The target is the Immunity protein 30 domain-containing protein from Bacillales.

Target sequence: MYKDLDEFITEYQHTADFWYDVGCVMASEKLSKFGSEDWQELSSIVHNRPLEWQKKLAYCLDTSCNMYELEILLSLLNTEDEELFEICIDTLRSFTTQESKQMILDNPSILNRVNDLLPKAGIVSKKMLEDFLKKLNA

Starting minibinder sequence: MEEVRRQLDAILRDRIPDEEERRRYIEAILRALEALAEDPTDQDALDVMVEVHRSLIGPGGRYTARRVVKLSDAYFEEAES

Predicted structure:
């Protein structure tokens, strides 16, 4: 099952727009069928995949908002790529339980990174980051 | 502003296929951007942008929501230059 997802993302030839309208929905369907072994295998391979592969996955990791998805997202936030970081932050907005929020808060490097981005961000982007922090601490 | 309107229409078309609803989103965004051009700290306008983002970010809309934010920031870069 994880191999089917990996091949789907790896061999994806359509535009980014099509991924986010159609491909991501298909990937989420595959993720919804994952057992714990599938999640463990996915976790072991994510960081060996190209950056663009990681971005495609990161958009889909709010399928069930489970702890496996959360852990993968938190590991991807260690990226130096600003776009992947922003995608991960946006996906994390779906994780609204107090347990999930506490796991995010327990990772101070994420909070430090967000705070470092705030002065560089454009007006609207800055508000989105501030809203993320506000809701996380709510 | 007419170019921003055209870009927003293109960005939102797949996520909001109903033309009337899409027009309402575009007008809300443009009004907020005009207010922010006059006062970048206008909290009512910033709250509109947050609500638009929230309404778009559901399944299949996260890329669209991000594109609206990036377009909005680029608008101010041009205005300030």
């Amino acid at each position: 099952m994880y191999k089917d997802l990996d091949e789907f993302i790896t061999e994806y030839q359509h535009t980014a727009d099509f991924w986010y309208d159609v491909g991501c929905v298909m990937a989420s369907e595959k993720l919804s069928k994952f057992g714990s072994e599938d999640w463990q295998e996915l976790s072991s391979i994510v960081h060996n995949r190209p950056l663009e592969w990681q971005k495609k996955l990161a958009y889909c990791l709010d399928t069930s908002c489970n702890m496996y998805e959360l852990e993968i997202l938190l590991s991807l936030l260690n990226t130096e790529d600003e776009e992947l970081f922003e995608i991960c932050i946006d996906t994390l907005r779906s994780f609204t339980t107090q347990e999930s929020k506490q796991m995010i808060l327990d990772n101070p490097s994420i909070l430090n990174r967000v705070n470092d981005l705030l002065p560089k961000a454009g007006i609207v982007s800055k508000k989105m980051l501030e809203d993320f922090l506000k809701k996380l601490n709510a | 502003m007419e170019e921003v309107r055209r870009q927003l229409d293109a960005i939102l078309r797949d996520r909001i296929p109903d033309e009337e609803e899409r027009r309402r989103y575009i007008e809300a965004i443009l009004r907020a951007l005009e207010a922010l051009a006059e006062d970048p700290t206008d909290q009512d306008a910033l709250d509109v942008m947050v609500e638009v983002h929230r309404s778009l970010i559901g399944p299949g809309g996260r890329y669209t929501a991000r594109r609206v934010v990036k377009l909005s920031d680029a608008y101010f870069e041009e205005a300030e230059s």

Every structure and binding outcome described here comes from computational prediction, and none has been measured.

What happens when the binder's third helix takes V to F at position 50?

Predicted affinity falls sharply. V50 rests against the target's K127, M128 and D131, whereas the variant cannot be placed reliably on the target. The likely reason is that an aromatic ring is too bulky for a space that suits valine. The starting design remains the parent sequence, the best so far and the basis for the next round.

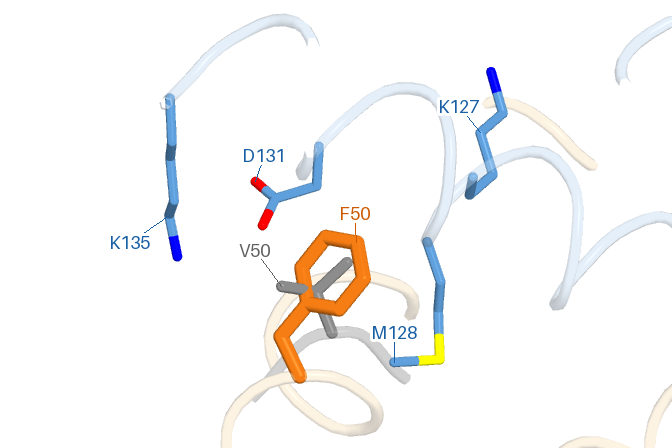
V to F at position 50, with the old side chain gray, the new one orange, and target residues K127, M128, D131 and K135 blue. Only one of the repeated predictions is pictured each time, with dashes for its possible hydrogen bonds; the text counts only contacts that most of the models share.

How does the binder respond to R to D at position 67, in its fourth helix?

The substitution is predicted to weaken binding greatly and is dropped. R67 forms a salt bridge with the target's D17, and with aspartate there, no dependable binding arrangement emerges. Reversing the charge probably turns an attraction into a repulsion between two acids.

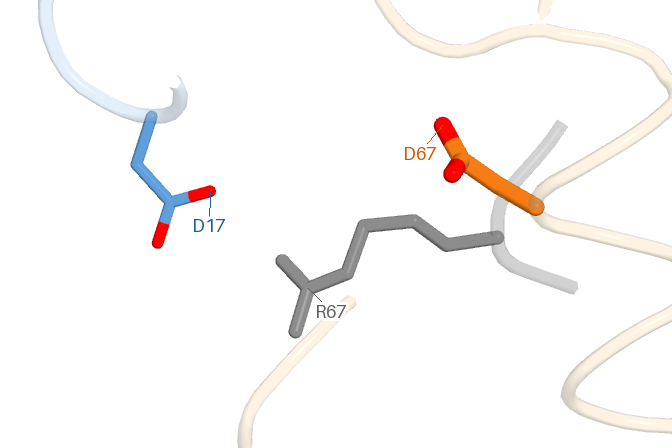
R to D at position 67 near target D17, with the variant laid onto the parent's pose.

What follows from D to T at position 73, further along the same helix?

The result is a large predicted loss, so D73 stays. This aspartate nestles against the target's G122 and V124 and hydrogen bonds to the backbone of I123, V124 and S125, as well as to the S125 side chain. The variant's placement is uncertain, but threonine, neutral and branched, presumably cannot reproduce that network.

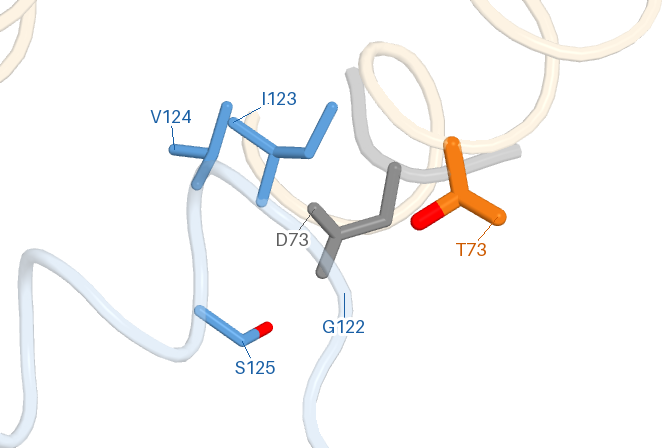
D to T at position 73, overlaid on the parent's pose beside target G122, I123, V124 and S125.

How does R to Y at position 54, in the binder's third helix, fare?

It underperforms in silico and is set aside. R54 lies close to the target's K135, an unfavorable pairing of positive charges. Tyrosine removes the binder's charge there, yet the modelled complex is no longer well defined. One possibility is that the rigid ring fits poorly, though there are no reliable contacts to confirm it.

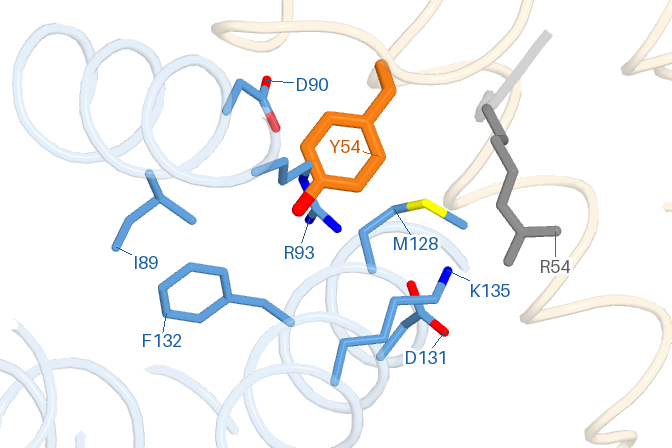
R to Y at position 54, overlaid on the parent's pose among target residues including R93, D131 and K135.

What is the effect of I to V at position 57, in a binder loop?

Predicted affinity rises, and this variant becomes the parent sequence. I57 only grazes the target's D90 and R93, and V57 has no consistent partner, so direct contacts do not explain the result. Elsewhere, binder R15 gains a salt bridge with target D21, binder P59 meets target C24, and binder R54 is no longer close to target K135. The smaller side chain may let the binder settle differently.

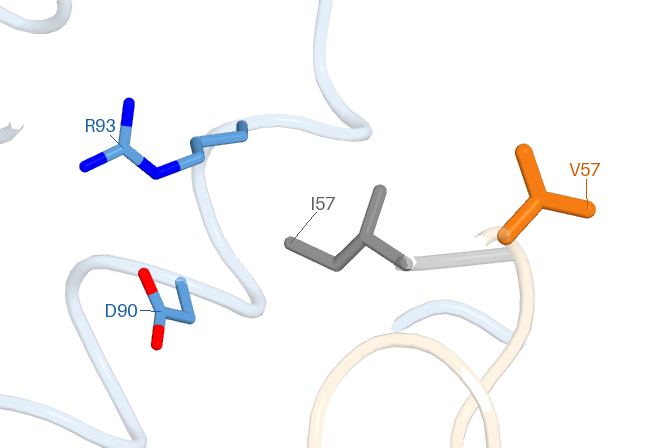
I to V at position 57, with target D90 and R93.

With V57 in place, what does R to D at position 54 do?

It is predicted to stabilize the complex and is carried forward. In this parent R54 has no lasting contact, while D54 forms salt bridges with the target's R93 and K135, apparently outweighing the nearby negative charge of target D131. Binder R62 also gains packing against target Y59, plus a salt bridge and a backbone hydrogen bond with target D90. The recent contacts of binder R15 and P59 disappear, as does the packing of binder H53 against target R93. Set beside the tyrosine result, this suggests that supplying a complementary charge matters more than simply removing arginine.

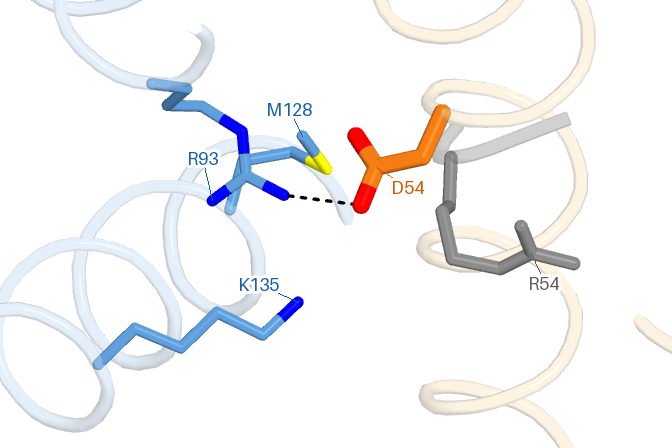
R to D at position 54, with target R93, M128 and K135.

How does F to L at position 76, in the fourth helix, compare with that parent?

Leucine outperforms phenylalanine in silico and joins V57 and D54 in the parent sequence. Both side chains lean on the target's I123. With leucine, binder P40 also reaches I123 and binder H53 hydrogen bonds to target R93, while binder S72 loses its packing against target V124. A smaller hydrophobic group may allow a better fit around I123.

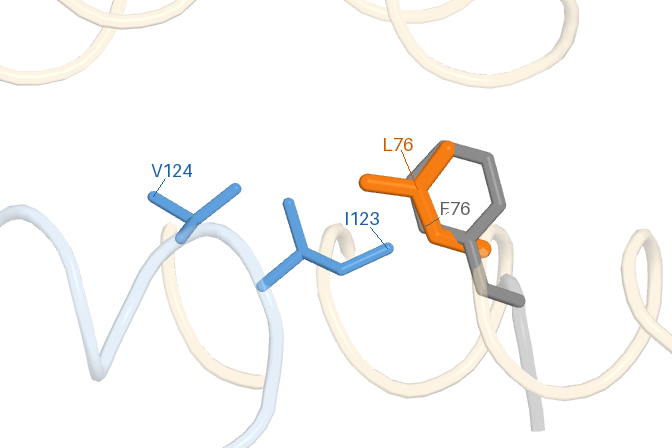
F to L at position 76, with target I123 and V124.

What comes of D to N at position 14, in the binder's first helix?

Predicted affinity is essentially unchanged, and the parent keeps D14. That aspartate sits near the like-charged D21 of the target, and asparagine replaces the pairing with a hydrogen bond. The exchange looks favorable chemically, so the flat outcome suggests that this contact contributes little.

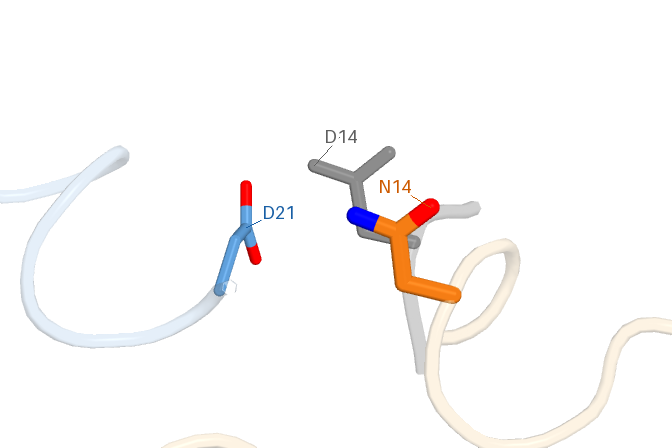
D to N at position 14, with target D21.

What does a round with D to S at position 73 show?

Serine is predicted to weaken binding and is not adopted. It keeps the contact with target G122 and the hydrogen bonds to V124 and S125, but loses aspartate's bond to the I123 backbone and its packing against V124. Binder P40 also leaves target I123. A small hydroxyl seems to do only part of the job of a carboxylate, whose two oxygens can accept several hydrogen bonds at once.

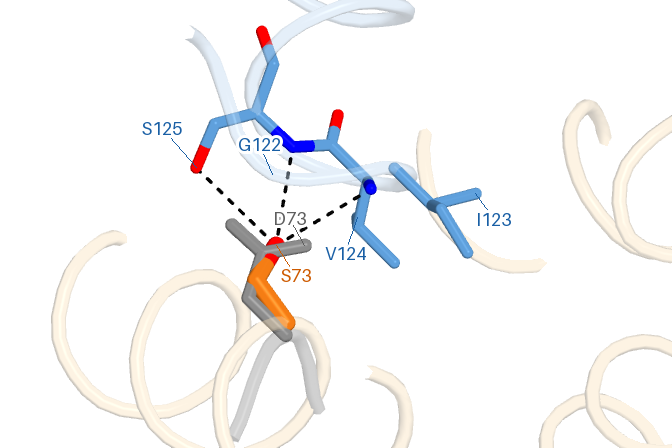
D to S at position 73, with target G122, I123, V124 and S125.

Where does D to N at position 47, in the third helix, leave the design?

It performs about level with the parent in silico, and D47 is retained. The salt bridge to the target's K127 becomes a hydrogen bond to the same lysine. A polar partner appears sufficient here, even without a full negative charge.

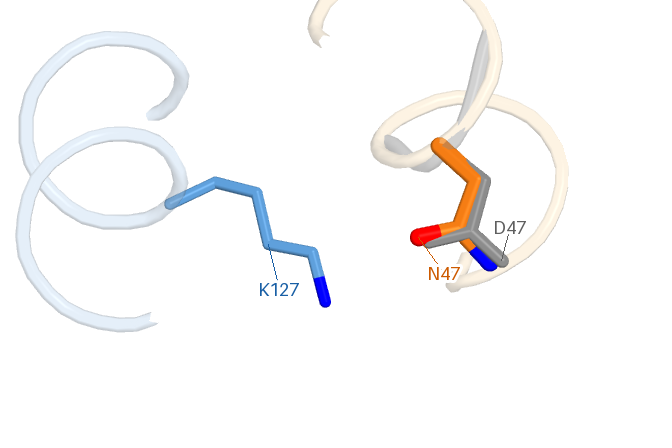
D to N at position 47, with target K127.

What happens with P to M at position 59, in the loop before the fourth helix?

There is no clear predicted gain or loss, so the parent stands. P59 only brushes the target's V25, and methionine finds no regular partner, although binder S72 regains its packing against target V124. The side chain at this position probably adds little to the interface.

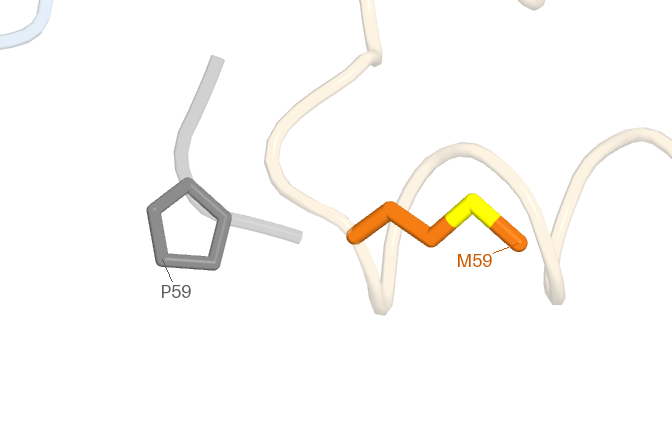
P to M at position 59, with the old binder laid onto the new pose and no target residue near enough to draw.

How does R to K at position 62, in the fourth helix, turn out?

Predicted affinity falls, and arginine stays. R62 lies against the target's Y59, D90 and T91, forms salt bridges with D62 and D90, and hydrogen bonds to S94 and the D90 backbone. Lysine keeps the packing and the bridge to target D62 and adds a bond to the Y59 backbone, but gives up the polar links to D90 and S94. Binder H53 and R66 lose hydrogen bonds too. Arginine's broad guanidinium group evidently links more partners than a single amine can.

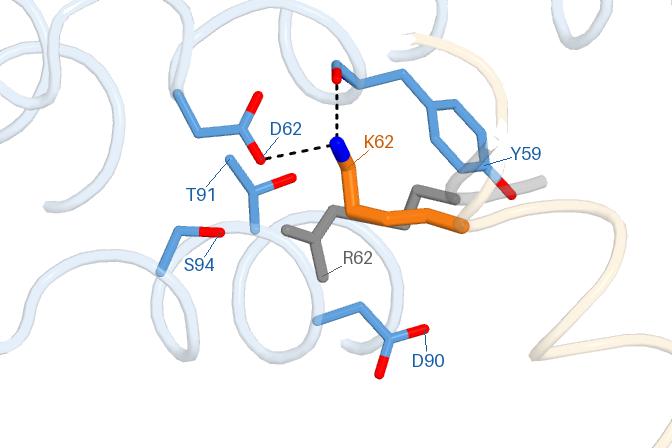
R to K at position 62, with target Y59, D62, D90, T91 and S94.

What results from S to D at position 72, also in the fourth helix?

This substitution is predicted to destabilize the complex severely and is discarded. S72 makes only glancing contact with the target's V124, and the variant has no trustworthy bound position. A charge beside that hydrophobic valine, and next to the binder's own D73, is plausibly costly.

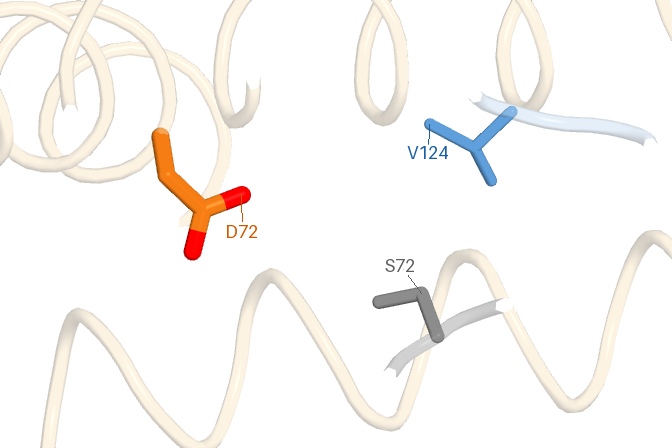
S to D at position 72, overlaid on the parent's pose near target V124.

How does the design fare with D to M at position 73?

It underperforms by a wide margin in silico, leaving the parent unchanged. The prediction settles on no convincing complex, and methionine has no oxygen in its side chain to take over aspartate's hydrogen bonds to target I123, V124 and S125. Together with threonine and serine, it points to a need for a compact, strong hydrogen bond acceptor.

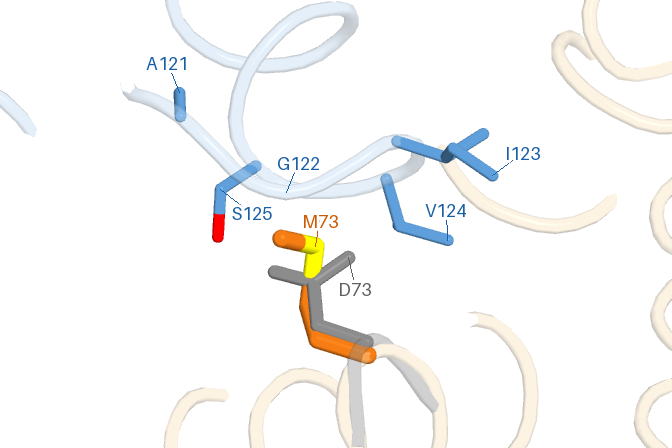
D to M at position 73, overlaid on the parent's pose beside target A121 through S125.

What is the outcome of G to M at position 60, in the loop before the fourth helix?

The round ends in a predicted loss, so glycine remains. G60 scarcely reaches the target's Y20 and V25, whereas methionine presses against Y20 and D21. Binder V50, H53 and P59 gain packing as well, but H53 loses its hydrogen bonds to target D90 and R93, and binder R62 loses packing against target Y59. The added bulk may shift the binder away from more valuable interactions.

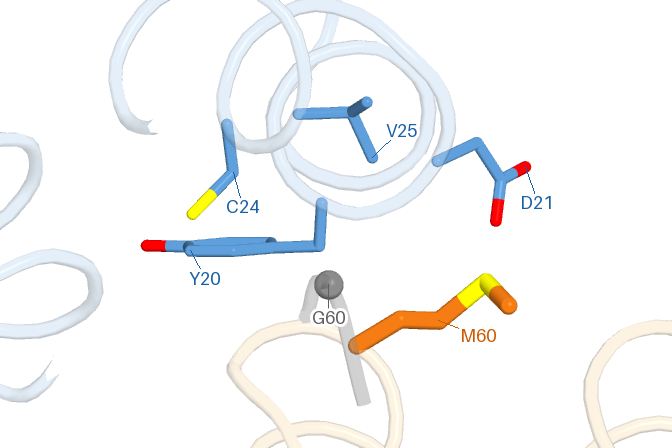
G to M at position 60, with target Y20, D21, C24 and V25.

What does R to K at position 67 do to the complex?

Predicted affinity holds about steady, and the parent keeps R67. In this background, arginine and lysine alike only skim the target's D17. Given the earlier aspartate result, avoiding a negative charge here seems more important than which basic residue is used.

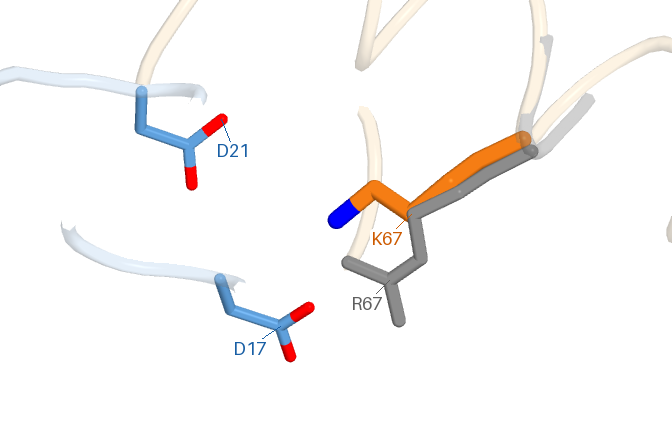
R to K at position 67, with target D17 and D21.

The best design overall carries I to V at position 57, R to D at position 54 and F to L at position 76. It far outperforms the start in silico, and its interface is predicted with confidence.

Its sequence: MEEVRRQLDAILRDRIPDEEERRRYIEAILRALEALAEDPTDQDALDVMVEVHDSLVGPGGRYTARRVVKLSDAYLEEAES

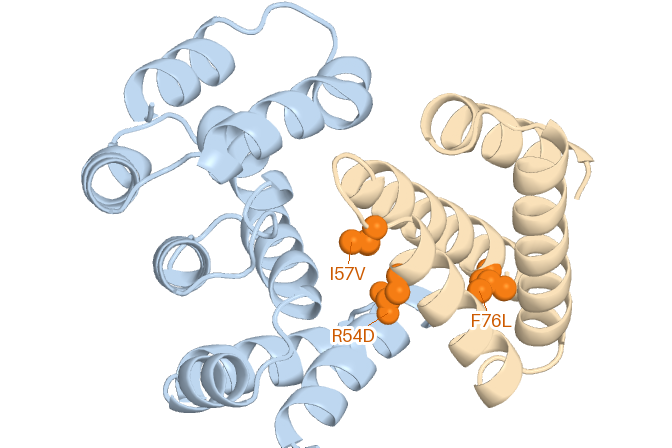
The whole final complex, with the target pale blue, the binder pale orange and the side chains that differ from the start as orange spheres.

Against this target, the predictions favor a binder that engages mainly through its third and fourth helices. Aspartate is preferred at binder position 73, where it grips the backbone at the start of the target helix bearing I123, V124 and S125. Arginine is preferred at 62, linking target D62, D90 and S94, and aspartate at 54, pairing with target R93 and K135. Moderately sized hydrophobic residues do well: valine at 50 against target K127 and M128, leucine at 76 against target I123, and valine in the loop at 57. Binder M49, H53, Y63, R66, V69 and K70 also line the modelled interface, but no substitution tests them.

The predictions tolerate asparagine at binder positions 14 and 47, methionine at 59 and lysine at 67. They disfavor aromatic bulk at 50 or 54, a long side chain at 60, negative charge at 67 or 72, and replacements that thin out the hydrogen bond networks at 62 and 73.